Scientist: How does a small helical binder cover a surface where methionine and leucine sit among acidic side chains and an arginine? The target is a bacterial carrier domain-containing protein, and the minibinder has 82 residues.

The target sequence is MDKGEIAAVVRRELQRIAPEADIEALDPDGDVREELDIDSMDLLRFVTALDAELGVSVPESDYRRIATVRGCTDYLAEKLAQRAAQRAAQGRR

The starting design is SLLSEKEIKEKYERLKAGGYSNKDEVKELVKNIKAFFESVSSTGAEDADEFLNNFDEQVKKPSFPEKIDALFELYIKRAKQQ

The two are predicted to dock like this:
């Protein structure tokens, strides 16, 4: 997945958490908790959805890295690239 | 003070079937799940604690049922990892 596709997943899952919000207008560098007025349980719902869709588990120690759409997109891209590199090394293909 | 997975699941299912109308029992369910997360050093304990600290405001939110469901789903995932 490229970063554009990952960002689309991030925005879609945020839209499910905040159905009244205009996620497409959200500043990619804006703090999503503040701009969407979501609490830690909403963040838990979001992280759980990302795990279900992308297979990436975000530990609480990494929550500061996913505070923005851009940060979350970059974080997920990094984790997916690591997974792809591990699979390529194991498959020797 | 720790409830078993069966006890937590039965409590959750009963409260969900009642539409989470018994707020005192829902609060106790969240406390039970928090205690489990603490006992296994799982993620979710701080989230549950914040939810409990703001419980009176949380019950007013339309997302209240979805938050209880998400917390229970995390509980089940972590319980199966034990």
């Amino acid at each position: 997945m490229d970063k554009g596709e990952i960002a689309a997943v991030v925005r879609r899952e945020l839209q499910r958490i905040a159905p009244e919000a205009d996620i497409e207008a959200l500043d990619p560098d804006g703090d999503v908790r503040e701009e969407l007025d979501i609490d830690s349980m909403d963040l838990l719902r979001f992280v759980t959805a990302l795990d279900a869709e992308l297979g990436v588990s975000v530990p609480e120690s990494d929550y500061r890295r996913i505070a923005t759409v851009r940060g979350c997109t970059d974080y997920l891209a990094e984790k997916l690239a690591q997974r792809a590199a591990q699979r390529a090394a194991q498959g020797r293909r | 003070s720790l409830l078993s997975e069966k006890e937590i699941k039965e409590k959750y299912e009963r409260l969900k079937a009642g539409g989470y109308s018994n707020k005192d029992e829902v609060k106790e369910l969240v406390k039970n799940i928090k205690a489990f997360f603490e006992s296994v050093s799982s993620t979710g304990a701080e989230d549950a604690d914040e939810f409990l600290n703001n419980f009176d405001e949380q019950v007013k939110k339309p997302s209240f049922p979805e938050k209880i469901d998400a917390l229970f789903e995390l509980y089940i995932k972590r319980a199966k990892q034990q």

Colleague: It has to bury nonpolar atoms while leaving charges with partners or water. Here binder helices 3 and 4 face a mostly helical site. All the structures and outcomes I describe are computed predictions, not measurements. Each step mutates the baseline, meaning the best design so far.

Scientist: Is the A70Y variant likely to gain or lose affinity?

Colleague: It is predicted to lose a great deal. Binder A70, in helix 4, rests against target R45, and with tyrosine the complex cannot be modelled reliably. The ring probably needs more room than the methyl group it replaces.

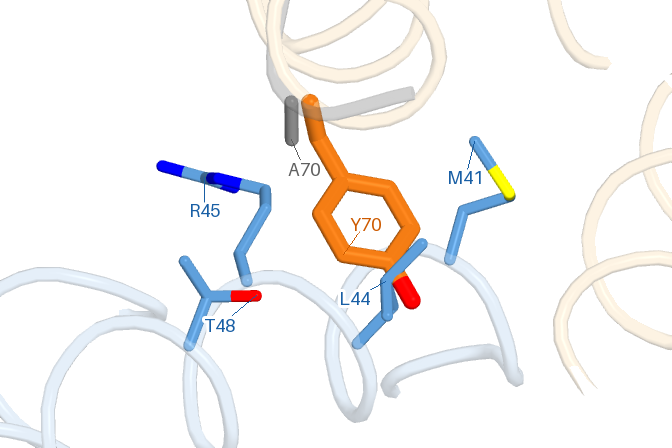
A70Y laid onto the earlier pose near target M41, L44, R45 and T48, with the old side chain gray, the new one orange and target residues blue. Each close-up shows one of several predicted models, with close polar atoms joined by dashes; the discussion ignores those that don't recur across predictions.

Scientist: How would you characterise the impact of E46D on the bound state?

Colleague: The modelled bound state is essentially unaltered, so the baseline stays. Binder E46, in helix 3, lies near the like charge of target E60. The shorter aspartate makes no lasting contact, and any relief from repulsion seems too small to matter.

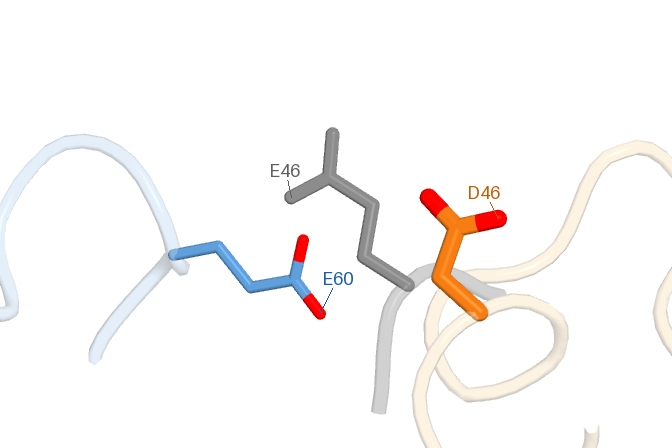
E46D with target E60.

Scientist: How does K67Y look for binding?

Colleague: Very poor; predicted binding deteriorates sharply. Binder K67, in helix 4, forms salt bridges with target D39 and D42 and lies against target M41. Tyrosine gives no dependable pose, plausibly because both aspartates lose a positive partner.

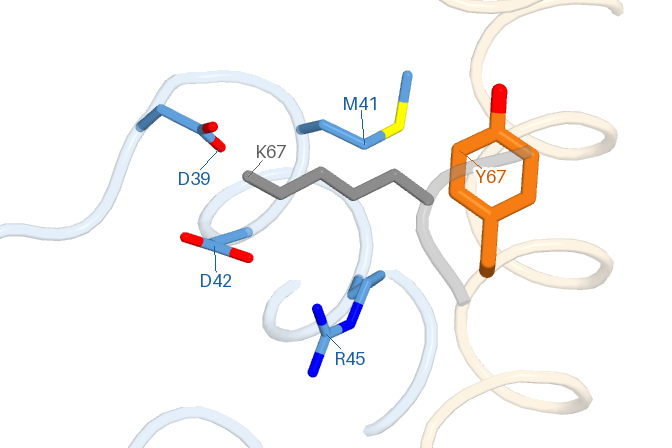
K67Y with target D39, M41, D42 and R45.

Scientist: Would L71F gain or lose affinity?

Colleague: A large loss is expected. Binder L71, in helix 4, nestles against target M41, whereas the phenylalanine variant has no trustworthy placement. Both residues are hydrophobic, so the ring's size or shape is the likely difficulty.

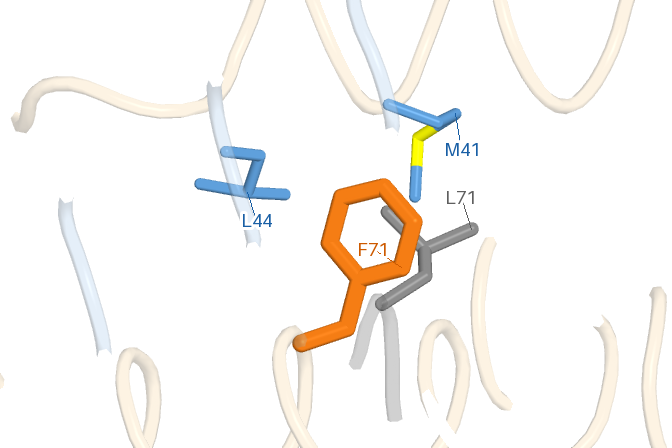
L71F with target M41 and L44.

Scientist: What does L71Q do to the bound state?

Colleague: It is predicted to be strongly destabilised, with no clear binding arrangement. Glutamine puts a polar amide where leucine meets target M41. Together with the previous step, this suggests that the position needs both nonpolar character and the appropriate shape.

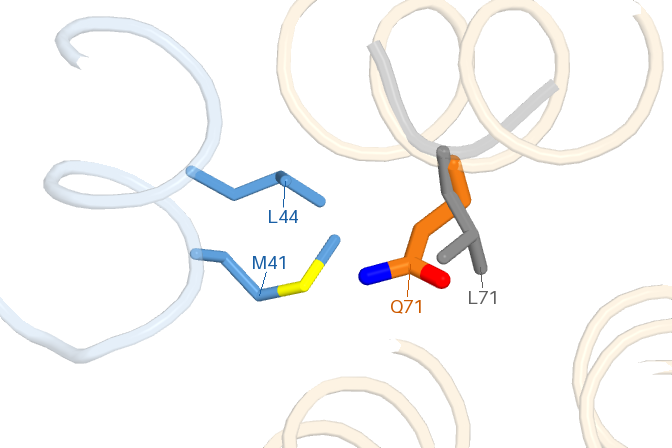
L71Q laid onto the earlier pose, with target M41 and L44.

Scientist: What is the outlook for binding with K67H?

Colleague: Far worse in the prediction, and the pose is uncertain. Histidine is shorter than lysine and mostly neutral, so it probably cannot reproduce the salt bridges to target D39 and D42.

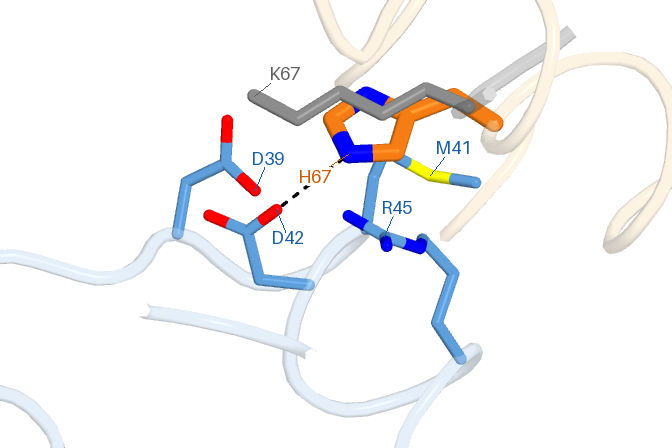
K67H with target D39, M41, D42 and R45.

Scientist: Should E46K raise or lower affinity?

Colleague: Likely neither; predicted affinity holds, and the baseline keeps E46. Lysine removes the like-charge pairing with target E60 but only grazes that residue. An opposite charge presumably offers little unless it is held close to its partner.

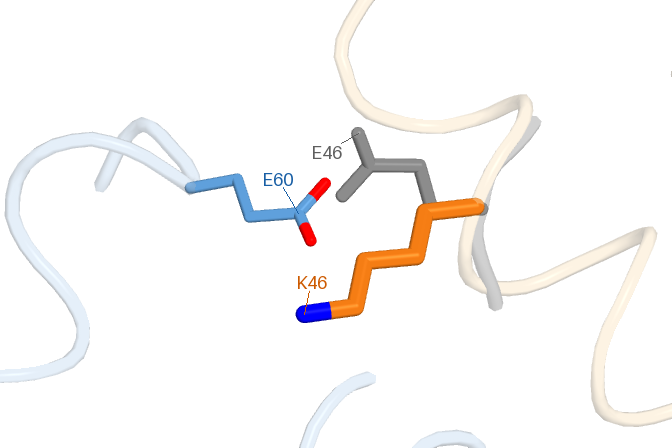
E46K with target E60.

Scientist: How does the bound state respond to E50P?

Colleague: It is severely destabilised in the model. Binder E50 hydrogen-bonds to target S40, and with proline no reliable complex emerges. Proline lacks a backbone amide hydrogen and may distort helix 3, besides removing that side-chain bond.

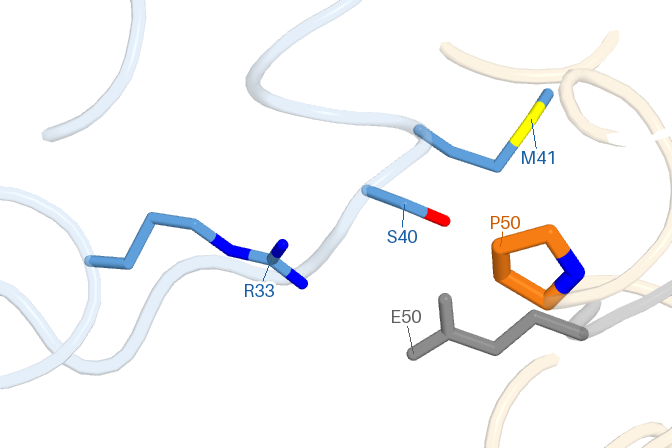
E50P laid onto the earlier pose, with target R33, S40 and M41.

Scientist: How does E50Q look for binding?

Colleague: Unremarkable, with predicted binding about the same, so it is not adopted. Glutamine retains the hydrogen bond to target S40 and suits a helix. The negative charge here appears dispensable.

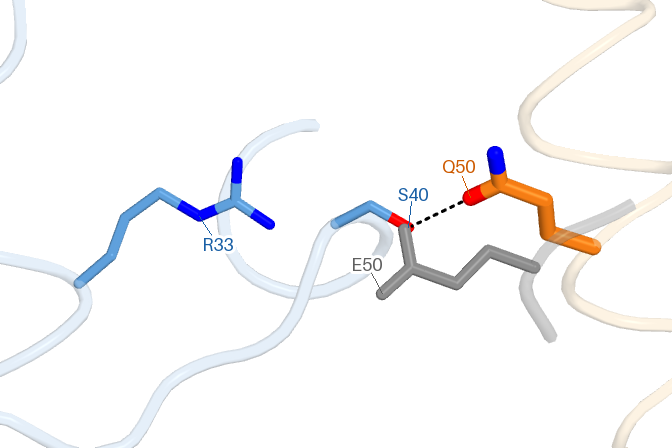
E50Q with target R33 and S40.

Scientist: Assess whether Q58R is likely to gain or lose affinity.

Colleague: It is expected to lose heavily. Binder Q58, in helix 3, hydrogen-bonds to target D39. Arginine could in principle pair with that aspartate, yet the variant has no convincing pose. The contacts don't explain this, though extra length or crowding near binder K61 and K67 might.

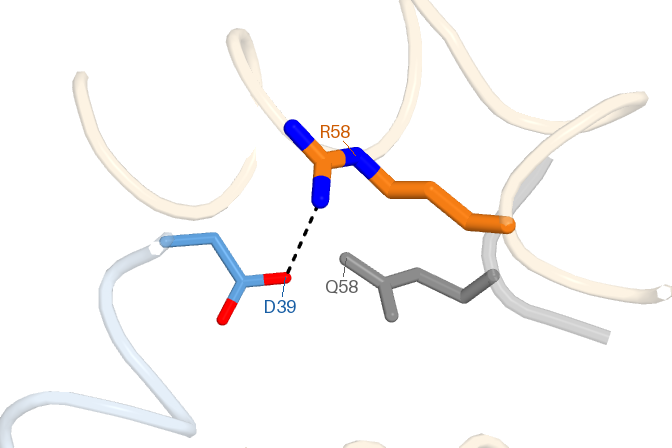
Q58R with target D39.

Scientist: How would you characterise the bound state with E73I?

Colleague: It is predicted to be stabilised, and this variant becomes the baseline. Binder E73, in helix 4, has no persistent partner, while isoleucine settles against target T48. Threonine's methyl group plausibly suits a nonpolar neighbour. Binder D47 also gains a hydrogen bond to target S40, which may contribute.

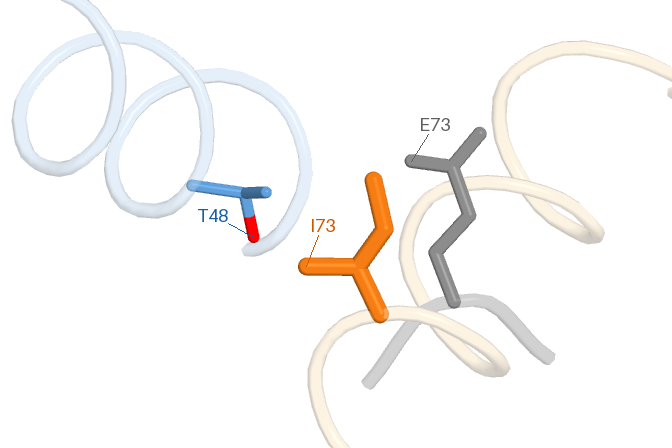
E73I with target T48.

Scientist: On that baseline, how does K67M look?

Colleague: Poor; predicted binding deteriorates and the placement becomes doubtful. Here binder K67 bridges target D39 and D42 while touching target M41 and R45. Methionine mimics lysine's nonpolar stem without its charge, which points to the charge as the feature all three replacements lack.

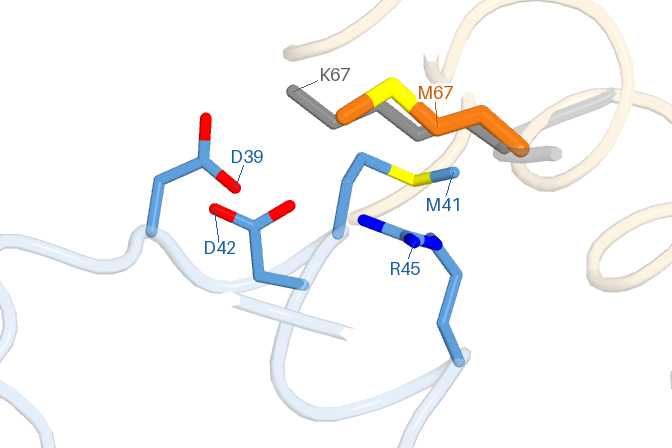
K67M with target D39, M41, D42 and R45.

Scientist: Is I73N likely to gain or lose affinity?

Colleague: The prediction is a loss. Isoleucine's contact with target T48 disappears, and asparagine finds no stable substitute. It is probably too polar for that patch.

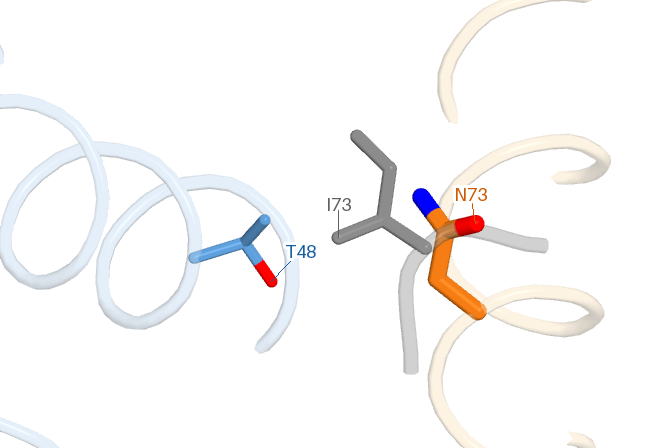
I73N with target T48.

Scientist: What impact does K77H have on the bound state?

Colleague: The computed bound state is greatly destabilised. Binder K77, in helix 4, forms a salt bridge with target D51, and the histidine variant cannot be placed with any certainty. Histidine probably lacks the reach and charge to maintain that pair.

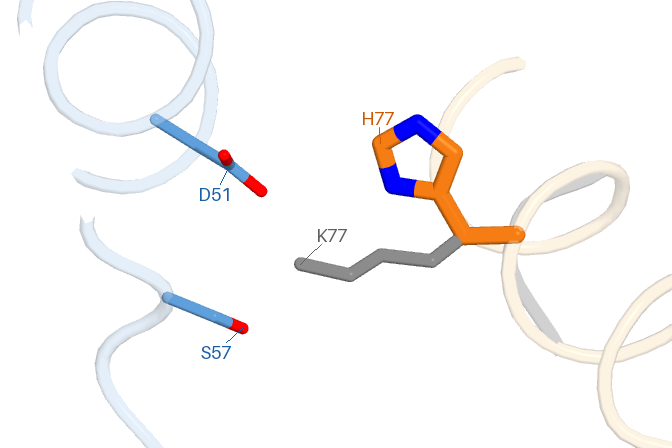
K77H laid onto the earlier pose, with target D51 and S57.

Scientist: How does binding fare with I73H?

Colleague: It is predicted to weaken, so I73 stays. Histidine gives up the packing against target T48 and makes no consistent contact. Glutamate, asparagine and histidine all trail isoleucine here, suggesting a preference for nonpolar surface.

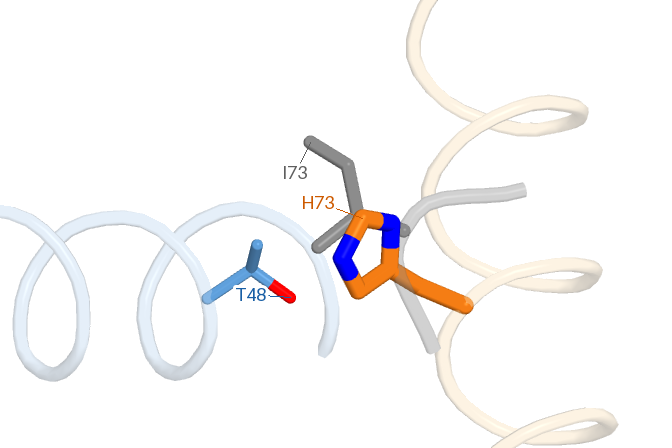
I73H with target T48.

Scientist: Would G44M gain or lose affinity?

Colleague: A large gain is predicted, and the mutation joins E73I in the baseline. Binder G44, in helix 3, makes no regular contact, whereas methionine lies against target E60. It may fill empty space beside the glutamate's carbon chain, and it generally favors a helix more than glycine does.

The interface also rearranges. Binder R78 gains a salt bridge to target E60, and binder L71 shifts from target M41 to target L44. Binder T43 leaves target E60, and binder E50 loses its hydrogen bond to target S40. The benefit may therefore extend beyond methionine's own contact.

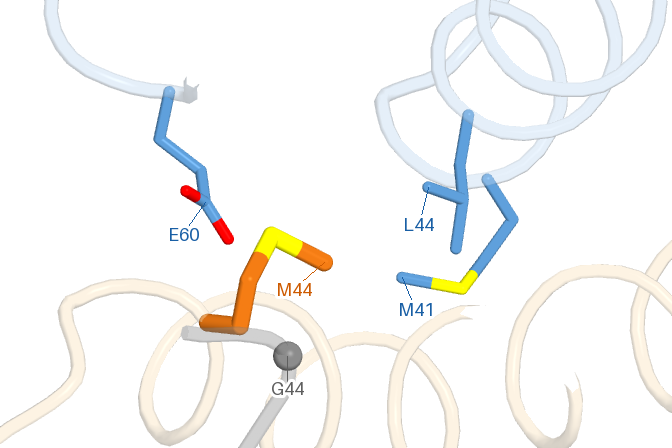
G44M with target M41, L44 and E60.

Scientist: How would you describe the effect of F51W on the bound state?

Colleague: It is strongly destabilised in the prediction. Binder F51, in helix 3, sits against target M41, as does tryptophan. Binder L71 returns to target M41, but three contacts vanish: binder M44 with target E60, binder L71 with target L44, and binder I73 with target T48. The larger ring seems to preserve its own contact at the expense of the surrounding fit.

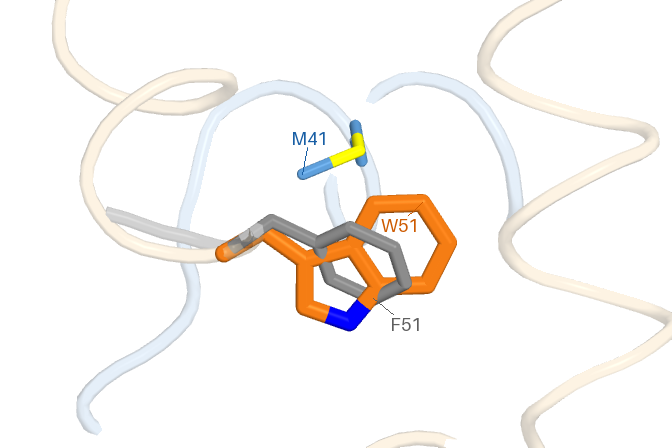
F51W with target M41, the old binder laid onto the new pose.

Scientist: How does Q58Y look for binding?

Colleague: Poor; modelled binding declines. Tyrosine trades the hydrogen bond to target D39 for packing against target D39 and M41. Binder T43 gains a backbone hydrogen bond to target E60, and binder D47 moves from target S40 to target L44, which binder L71 no longer touches. Binder K67 also comes near the like charge of target R45. Since arginine also fares badly, a compact polar side chain seems to suit this position.

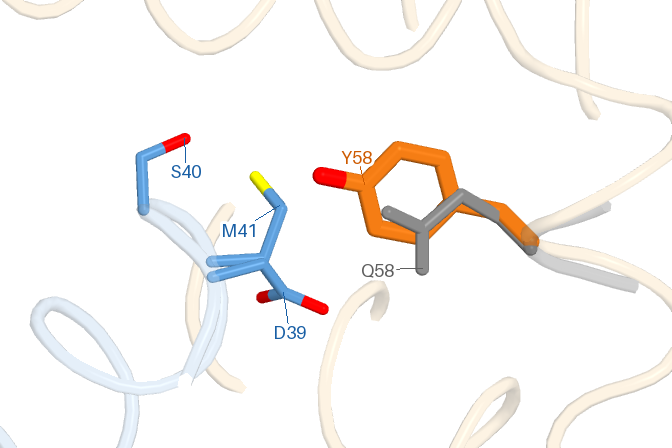
Q58Y with target D39, S40 and M41.

Scientist: Is L74V likely to gain or lose affinity?

Colleague: It is predicted to gain, and the mutation is carried forward. At this helix 4 position, both leucine and valine touch target L44. With valine, binder S41 in a loop hydrogen-bonds to and rests against target E60, and binder M44 reaches target L44, although binder D47 loses its hydrogen bond to target S40. The smaller side chain may let neighbouring parts of the binder settle closer.

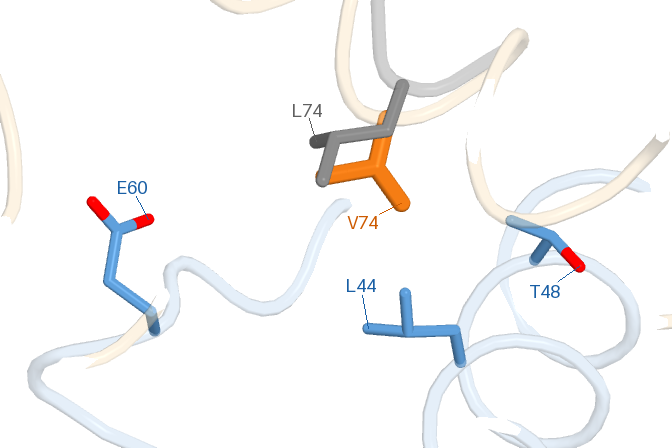
L74V with target L44, T48 and E60.

Scientist: Which design ranks highest overall?

Colleague: E73I/G44M/L74V, which ranks far above the start and has a confidently predicted interface.

Its sequence is SLLSEKEIKEKYERLKAGGYSNKDEVKELVKNIKAFFESVSSTMAEDADEFLNNFDEQVKKPSFPEKIDALFIVYIKRAKQQ

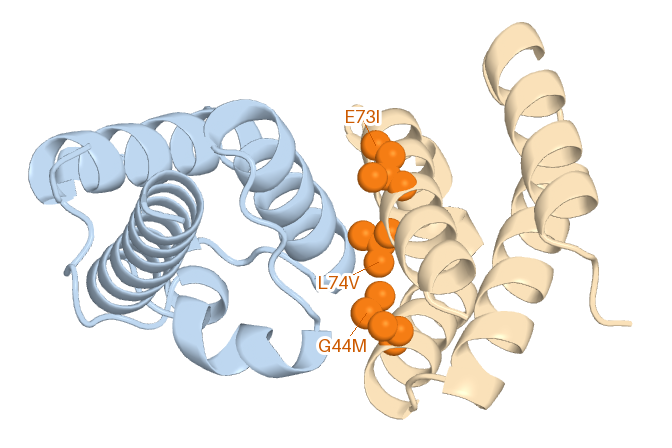
The whole final complex, with the target pale blue, the binder pale orange and the side chains of E73I/G44M/L74V as orange spheres.

Scientist: So what does this target want from a binder?

Colleague: The predictions favor a closely fitted nonpolar centre. Binder F51 and L71 cover target M41, while binder M44, A70, L71 and V74 gather around target L44, and binder I73 meets target T48. Size appears to matter in both directions, with methionine preferred over glycine at binder position 44, but small side chains at 70 and 74.

Around that centre, they favor long positive side chains facing the acids: binder K67 for target D39 and D42, and binder K77 for target D51. Binder Q58 adds a neutral hydrogen bond to target D39. Binder S41 and R78 engage target E60, and binder E66 pairs with target R45, though no step tests those three directly.

The predictions argue against larger aromatics at binder positions 51, 70 and 71, polar residues at 71 and 73, bulkier replacements at 58, proline at 50, and giving up the lysine at 67 or 77. Changing the charge at 46 or neutralising it with glutamine at 50 is expected to make little difference.